Nanobody mutations against an EthD domain-containing protein

Target, an EthD domain-containing protein from Alphaproteobacteria: MTVTLITLLKRREGMSKADFIRYYEETHRLIGEQVLAGHATRYVRRFLHPADGTEQHEDADVVTEIDFPDQAACDACLTALADPATAAMIAADEENLFDRNRIRMFTVEEHQSALPPLPR

Starting nanobody, numbered sequentially along its chain: QVQLQESGGGLVQPGGSLRLSCAASGFTISDFPMSWVRQAPGEGREWVSTIIGFSGSTYYADSVKGRFTIARDNVKNTLYLLMDSLKSDDTAVYYCARSDGAFWGYGYWGQGTQVTVSS

Predicted starting complex, target first:
């Protein structure tokens, strides 16, 4: 059974959204690919842009998804990330990027509808 | 505000037992991976044990397997480390930590509680 972790994140104070996306994709993403390798099956960053063009203080800037093939793979990954040297390296990078007080983390209960096929 | 407050440390003889507590506020501990990490004098931090939030699965460093038990009380929002058969090389400051970050790695730490095992 697939396990999905969702995280909502906000850029640190004083950072433009353009700089946030650039740093995320050029630096933080690479760290993510390295630490998730061998554990996760999917790592997605969804940068959010308000549909009406208006930012609100409470908005997240990005929603991330990390998928694992089962609970054991997820547990192994999270336990590996508990290593103090690994945690310190990640925390140092995240100081450059996130407002730590704005991080929201979720597990997923997924429900899917069967929809009719699209018309020809 | 996320806060973690350890307690229960102290001086104990070899072979003795202690129960450490970590009172959490500002979040629900069952939603997050929670860990114990220790730091002996003059050494780096060493991972001790982790309990995974929603699965409840527990993991231990080889040096403490069979002697230490990680547990939590979701009603009291408190993490525990039950330490049995203590040895002198278990002497350290013990910290509790919570996941914090995009990879669910650990970023929030308590102030630590001292455990001293000496004869």

Every structure and binding effect described here is computed rather than measured.

1. Q: Binder Ser55, in CDR2, only grazes target Gln71 and Asp75. How does Ser55→Ile change binding?

A: It is predicted to leave binding about as is, so the starting design remains the current lead. Isoleucine finds no steady partner, suggesting that this position contributes little.

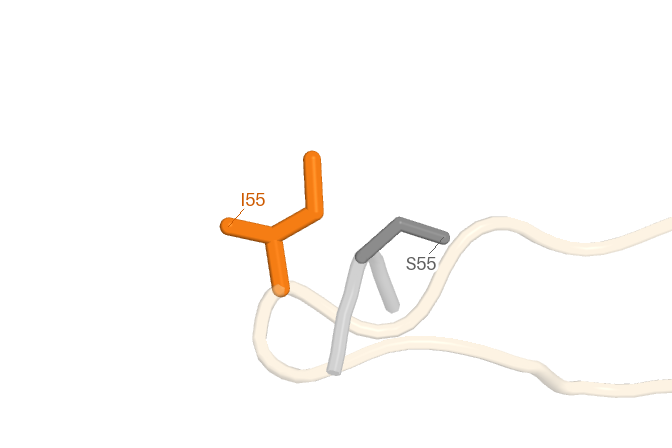
Ser55→Ile, with no target residue near enough to draw; close-ups show old side chains in gray, new ones in orange and target residues in blue. The close-ups each come from a single predicted structure, whose polar contacts are dashed; the text goes by what most predictions agree on, which may be fewer bonds.

2. Q: Binder Pro33, in CDR1, brushes target Leu78. What is the expected outcome of Pro33→Ser?

A: Probably much improved binding, and this design becomes the current lead. Serine rests against target Met105, while binder Trp47 and Tyr59 gain hydrogen bonds to target Thr79 and Thr107, respectively. Removing the rigid proline may let the surrounding surface settle.

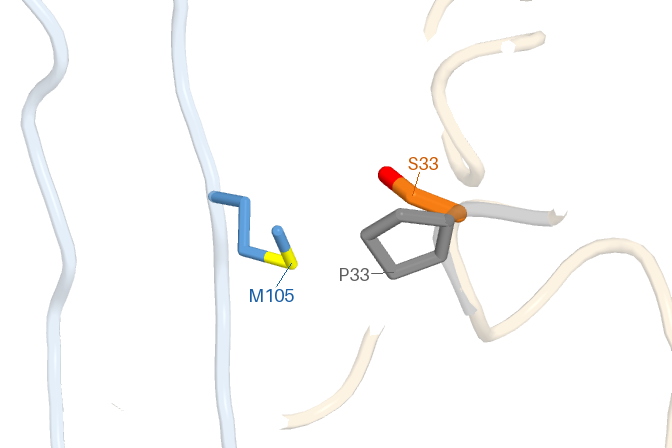
Pro33→Ser beside target Met105.

3. Q: Binder Phe32, in CDR1, lies against target Asn101. If we introduce Phe32→Tyr, should we expect improvement?

A: No, expect a large decline. Tyrosine holds no steady contact, and binder Trp47 loses its backbone hydrogen bond to target Thr79. The added hydroxyl seems poorly accommodated in this design.

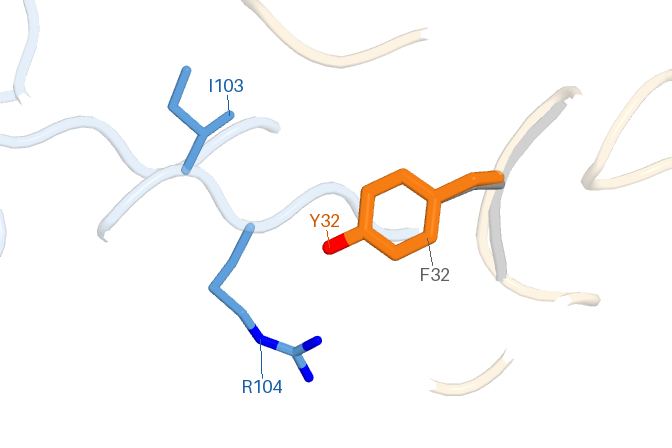
Phe32→Tyr with target Ile103 and Arg104.

4. Q: Binder Phe103, in CDR3, sits among target His28, Ile31, Gly32, Val35, Tyr43, Leu81 and Ile90. How does Phe103→Tyr change binding?

A: It sharply erodes predicted binding. Tyrosine hydrogen-bonds to target Tyr43, but binder Ala102 and Tyr59 lose contacts. The new bond probably cannot repay the cost of fitting a hydroxyl into a largely nonpolar pocket.

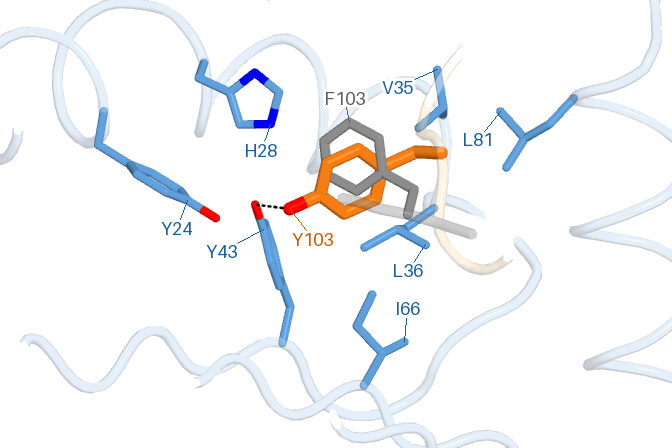
Phe103→Tyr among target His28, Val35, Leu36 and Tyr43.

5. Q: Binder Phe32 contacts target Asn101, and binder Gly101, in CDR3, skims target Glu94 and Ile103. What is the expected outcome of Phe32→Tyr with Gly101→Asn?

A: Probably much improved binding, and both mutations join the current lead. Binder Tyr32 hydrogen-bonds to target Asn101, while the binder's own Asn101 meets target Ile90. Only Gly101→Asn separates this from design 3, so it makes the difference, perhaps by steadying CDR3 in a position that suits the tyrosine.

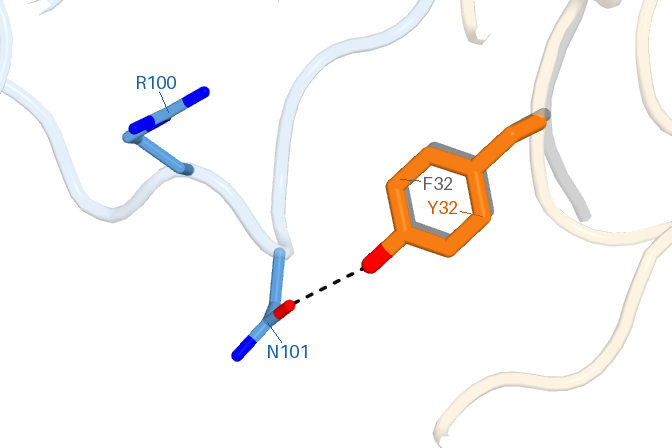
Phe32→Tyr beside target Arg100 and Asn101.

6. Q: Binder Tyr32 hydrogen-bonds to target Asn101, and binder Ser99, in CDR3, grazes target Met105. Should we expect Tyr32→Phe with Ser99→Asp to improve the binder?

A: No, expect a steep decline, with no reliable bound arrangement. Phenylalanine cannot make that hydrogen bond, and aspartate may bury a charge, but their effects cannot be separated here.

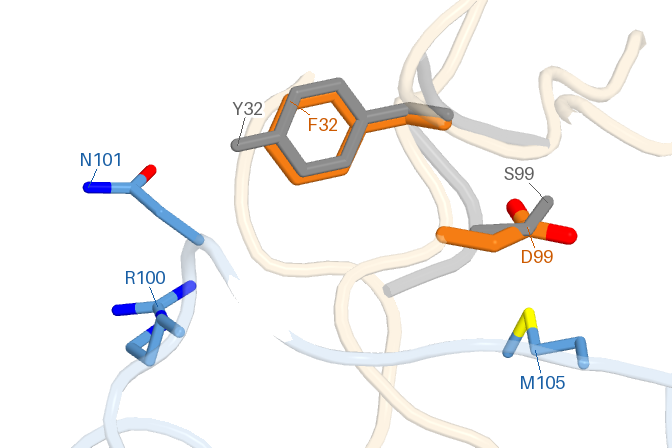
Tyr32→Phe and Ser99→Asp with target Arg100, Asn101 and Met105.

7. Q: Binder Asp100, in CDR3, forms a salt bridge with target Arg100. Explain briefly how Asp100→Trp changes binding.

A: It greatly weakens predicted binding and leaves the nanobody's placement uncertain. A bulky, neutral ring cannot replace the charge pairing, which probably helps anchor the loop.

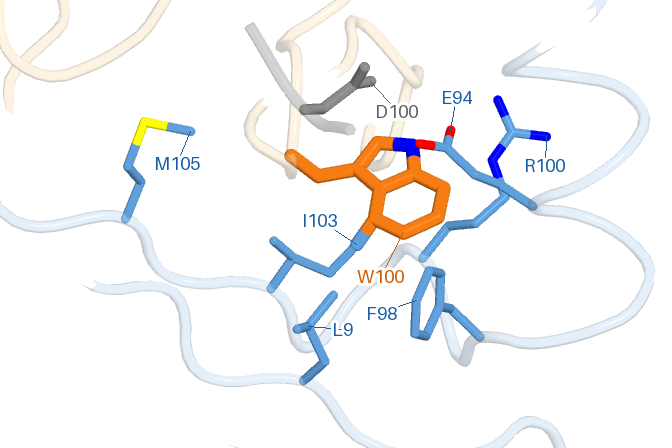
Asp100→Trp with target Glu94, Phe98 and Arg100.

8. Q: In CDR3, binder Tyr106 contacts target Leu81 and Ala82 and hydrogen-bonds to the target's Leu78 backbone, while binder Tyr108 leans on target Arg100. What is the expected outcome of Tyr106→Lys with Tyr108→Ala?

A: Probably greatly diminished binding, and no dependable model of the complex emerges. Losing two broad aromatic surfaces is a plausible cause, though neither mutation can be blamed individually.

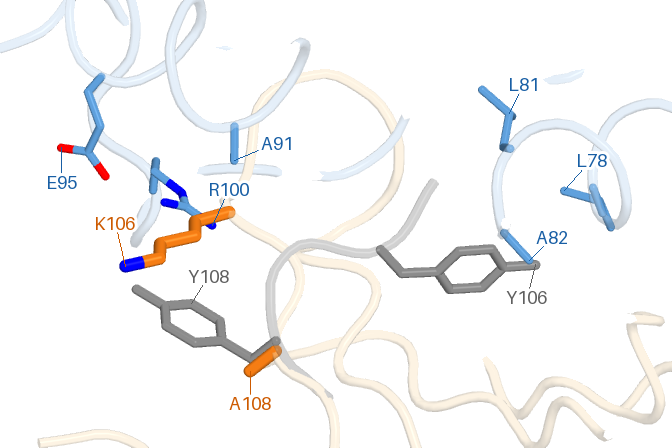
Tyr106→Lys and Tyr108→Ala with target Leu78, Leu81, Ala82 and Arg100.

9. Q: Binder Phe54, in CDR2, contacts target Arg104. Binder Trp104, in CDR3, covers target Leu5, Met105, Phe106 and Thr107 and hydrogen-bonds to target Thr7. Should we expect improvement from Phe54→Ser with Trp104→Phe?

A: No, expect no meaningful change, and neither mutation is kept. Serine only brushes target Arg104 and Phe106. The new phenylalanine lacks the hydrogen bond but retains target Leu5, Met105 and Phe106, suggesting that nonpolar packing does most of the work there.

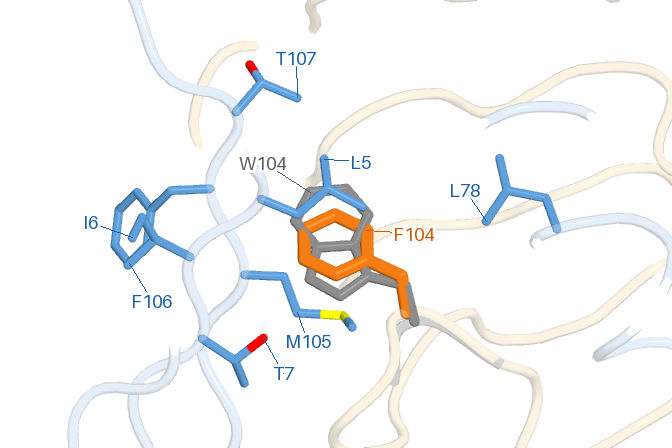
Trp104→Phe with target Leu5, Thr7, Met105 and Phe106.

10. Q: Binder Ala102, in CDR3, nestles against target Leu9 and Phe98, and its backbone hydrogen-bonds to target Glu94. How does Ala102→Gln change binding?

A: It severely erodes modelled binding. Of those partners, glutamine keeps only Leu9, and the nanobody shifts on the target. The space appears too tight for a longer, polar side chain.

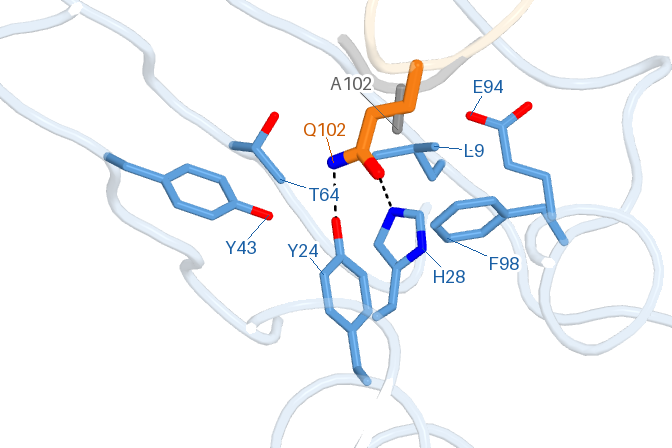
Ala102→Gln with target Leu9, Glu94 and Phe98.

11. Q: Binder Phe103 occupies the pocket that includes target His28, Val35 and Ile90. What is the expected outcome of Phe103→Val?

A: Probably much weaker binding, and the nanobody cannot be placed with confidence. Valine is nonpolar but presumably too short to span the pocket.

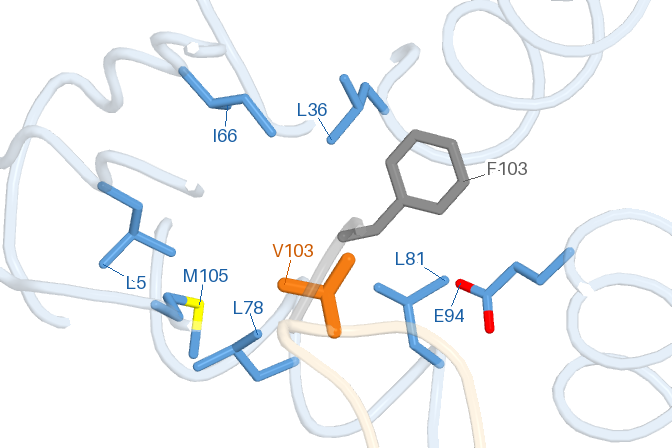
Phe103→Val with target Leu36, Ile66, Leu78 and Leu81.

12. Q: Binder Ser99 makes only glancing contact with target Met105. If we introduce Ser99→Trp, should we expect improvement?

A: No, expect a large decline. The bound geometry is too uncertain to supply an explanation, though so large a ring may crowd the base of CDR3.

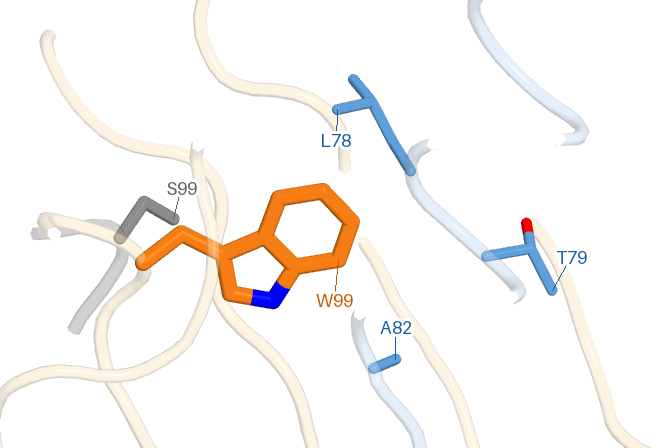
Ser99→Trp with target Leu78, Thr79 and Ala82.

13. Q: Binder Phe103 still touches target His28, Gly32, Tyr43 and their neighbors. How does Phe103→Tyr change binding now that the current lead carries Tyr32 and Asn101?

A: Predicted binding again falls sharply. The new tyrosine hydrogen-bonds to all three of those target residues, yet binder Tyr106 loses its bond to the target's Leu78 backbone. As in design 4, accommodating the hydroxyl seems to disturb contacts elsewhere.

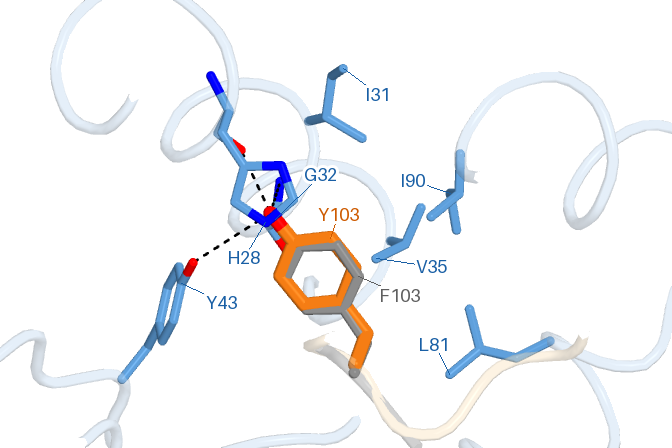
Phe103→Tyr among target His28, Gly32, Tyr43 and Ile90.

14. Q: The ring of binder Phe103 reaches target Ile31, Val35 and Leu81, among others. What is the expected outcome of Phe103→Trp?

A: Probably greatly diminished binding, without a trustworthy bound structure. Tryptophan may be too bulky, which together with the valine and tyrosine results suggests a pocket closely matched to phenylalanine.

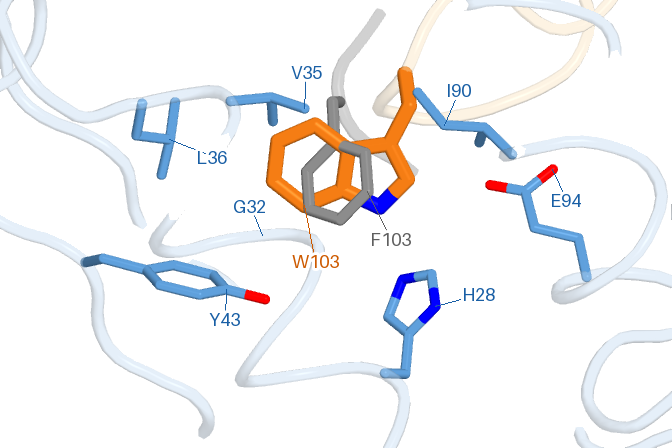
Phe103→Trp with target His28, Val35, Tyr43 and Ile90.

15. Q: Binder Trp104 lies across the target's strands at Leu5 and Met105 to Thr107, hydrogen-bonding to target Thr7. Should we expect Trp104→Tyr to improve the binder?

A: No, expect a steep decline. Tyrosine contacts target Leu78 and Met105, the nanobody shifts, and binder Tyr32 loses its hydrogen bond. Since phenylalanine is tolerated in design 9, albeit with another mutation, the hydroxyl is a likelier problem than the smaller ring.

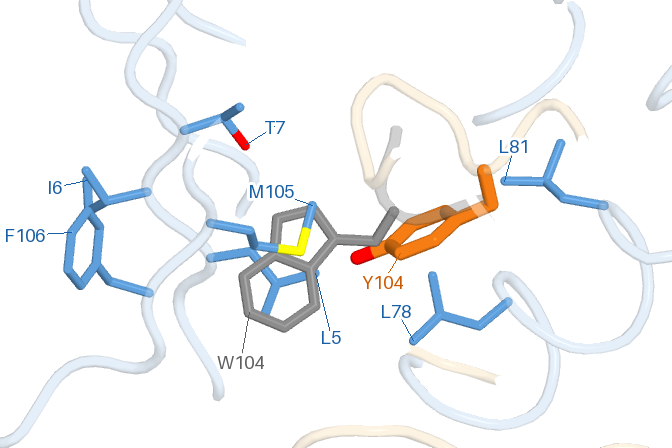
Trp104→Tyr with target Leu5, Thr7, Leu78 and Met105.

16. Q: Binder Ile52, in CDR2, just reaches target Met105. Explain briefly how Ile52→Leu changes binding.

A: It boosts predicted binding, and this design becomes the current lead. Leucine makes only faint contact with target Thr107, so the contacts do not explain the gain.

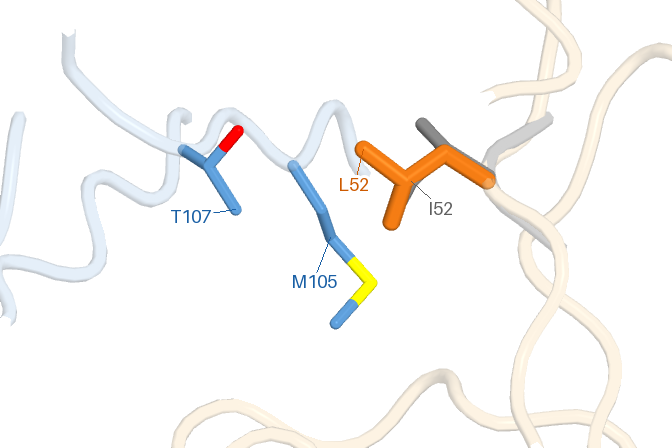
Ile52→Leu near target Met105 and Thr107.

17. Q: Binder Phe103 fills the pocket around target Val35 and Leu81, while binder Trp104 covers the target's strands and bonds to its Thr7. What is the expected outcome of Phe103→Trp with Trp104→Phe?

A: Probably much poorer binding. Binder Trp103 reaches target Ile66 and hydrogen-bonds to target Tyr43 but leaves Leu81; binder Phe104 gains target Leu78 but loses Thr7, Phe106 and Thr107. Design 14 suggests that the larger ring at 103 could be enough to cause the drop.

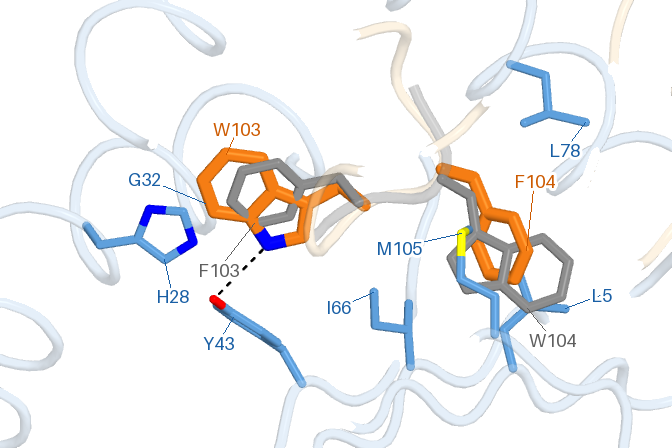
Phe103→Trp and Trp104→Phe with target Leu5, Tyr43, Ile66 and Met105.

18. Q: Binder Ala102 contacts target Leu9, Phe98 and Glu94, and binder Gly105, also in CDR3, skims target Leu81. If we introduce Ala102→Ser with Gly105→Gln, should we expect improvement?

A: No, expect a large decline, with the binding position left in doubt. Added polarity at 102, or added bulk and reduced flexibility at 105, could be responsible.

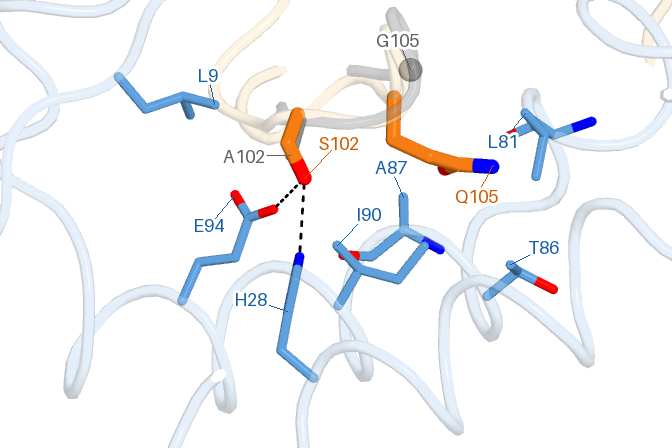
Ala102→Ser and Gly105→Gln with target Leu9, Leu81 and Glu94.

The best overall is design 16, which carries Phe32→Tyr, Pro33→Ser, Ile52→Leu and Gly101→Asn. It is predicted to bind far better than the starting nanobody, and its interface is modelled with confidence.

Final sequence: QVQLQESGGGLVQPGGSLRLSCAASGFTISDYSMSWVRQAPGEGREWVSTILGFSGSTYYADSVKGRFTIARDNVKNTLYLLMDSLKSDDTAVYYCARSDNAFWGYGYWGQGTQVTVSS

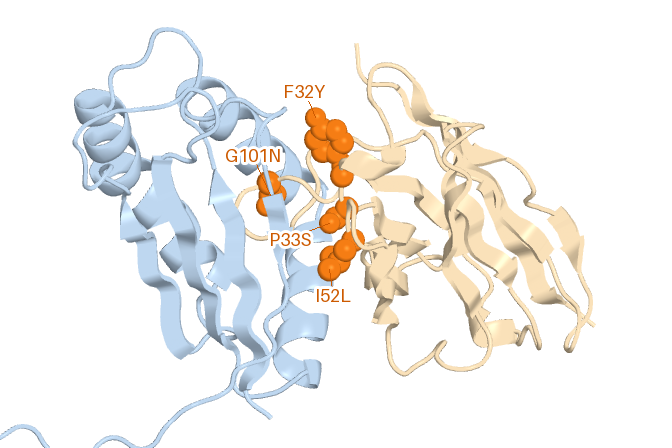
The final complex, with the target in pale blue, the binder in pale orange and side chains that differ from the start as orange spheres.

The predictions favor a binder whose CDR3 carries the interface. At its center, a small Ala102 fits against target Leu9 and Phe98, Phe103 fills the pocket among the target's helices, and Trp104, or possibly phenylalanine, covers the strands. Binder Asp100 and Tyr108 appear to suit target Arg100, while binder Tyr106 and framework Arg45 and Trp47 engage the helical stretch from target Asp75 to Pro84.

Around this core, the predictions favor binder Tyr32 together with Asn101, plus Ser33 and Leu52; positions 54 and 55 seem more forgiving. They disfavor tryptophan at binder positions 99 and 100, a long polar side chain at 102, shrinking or enlarging Phe103, and tyrosine at 103 or 104, even where it adds hydrogen bonds.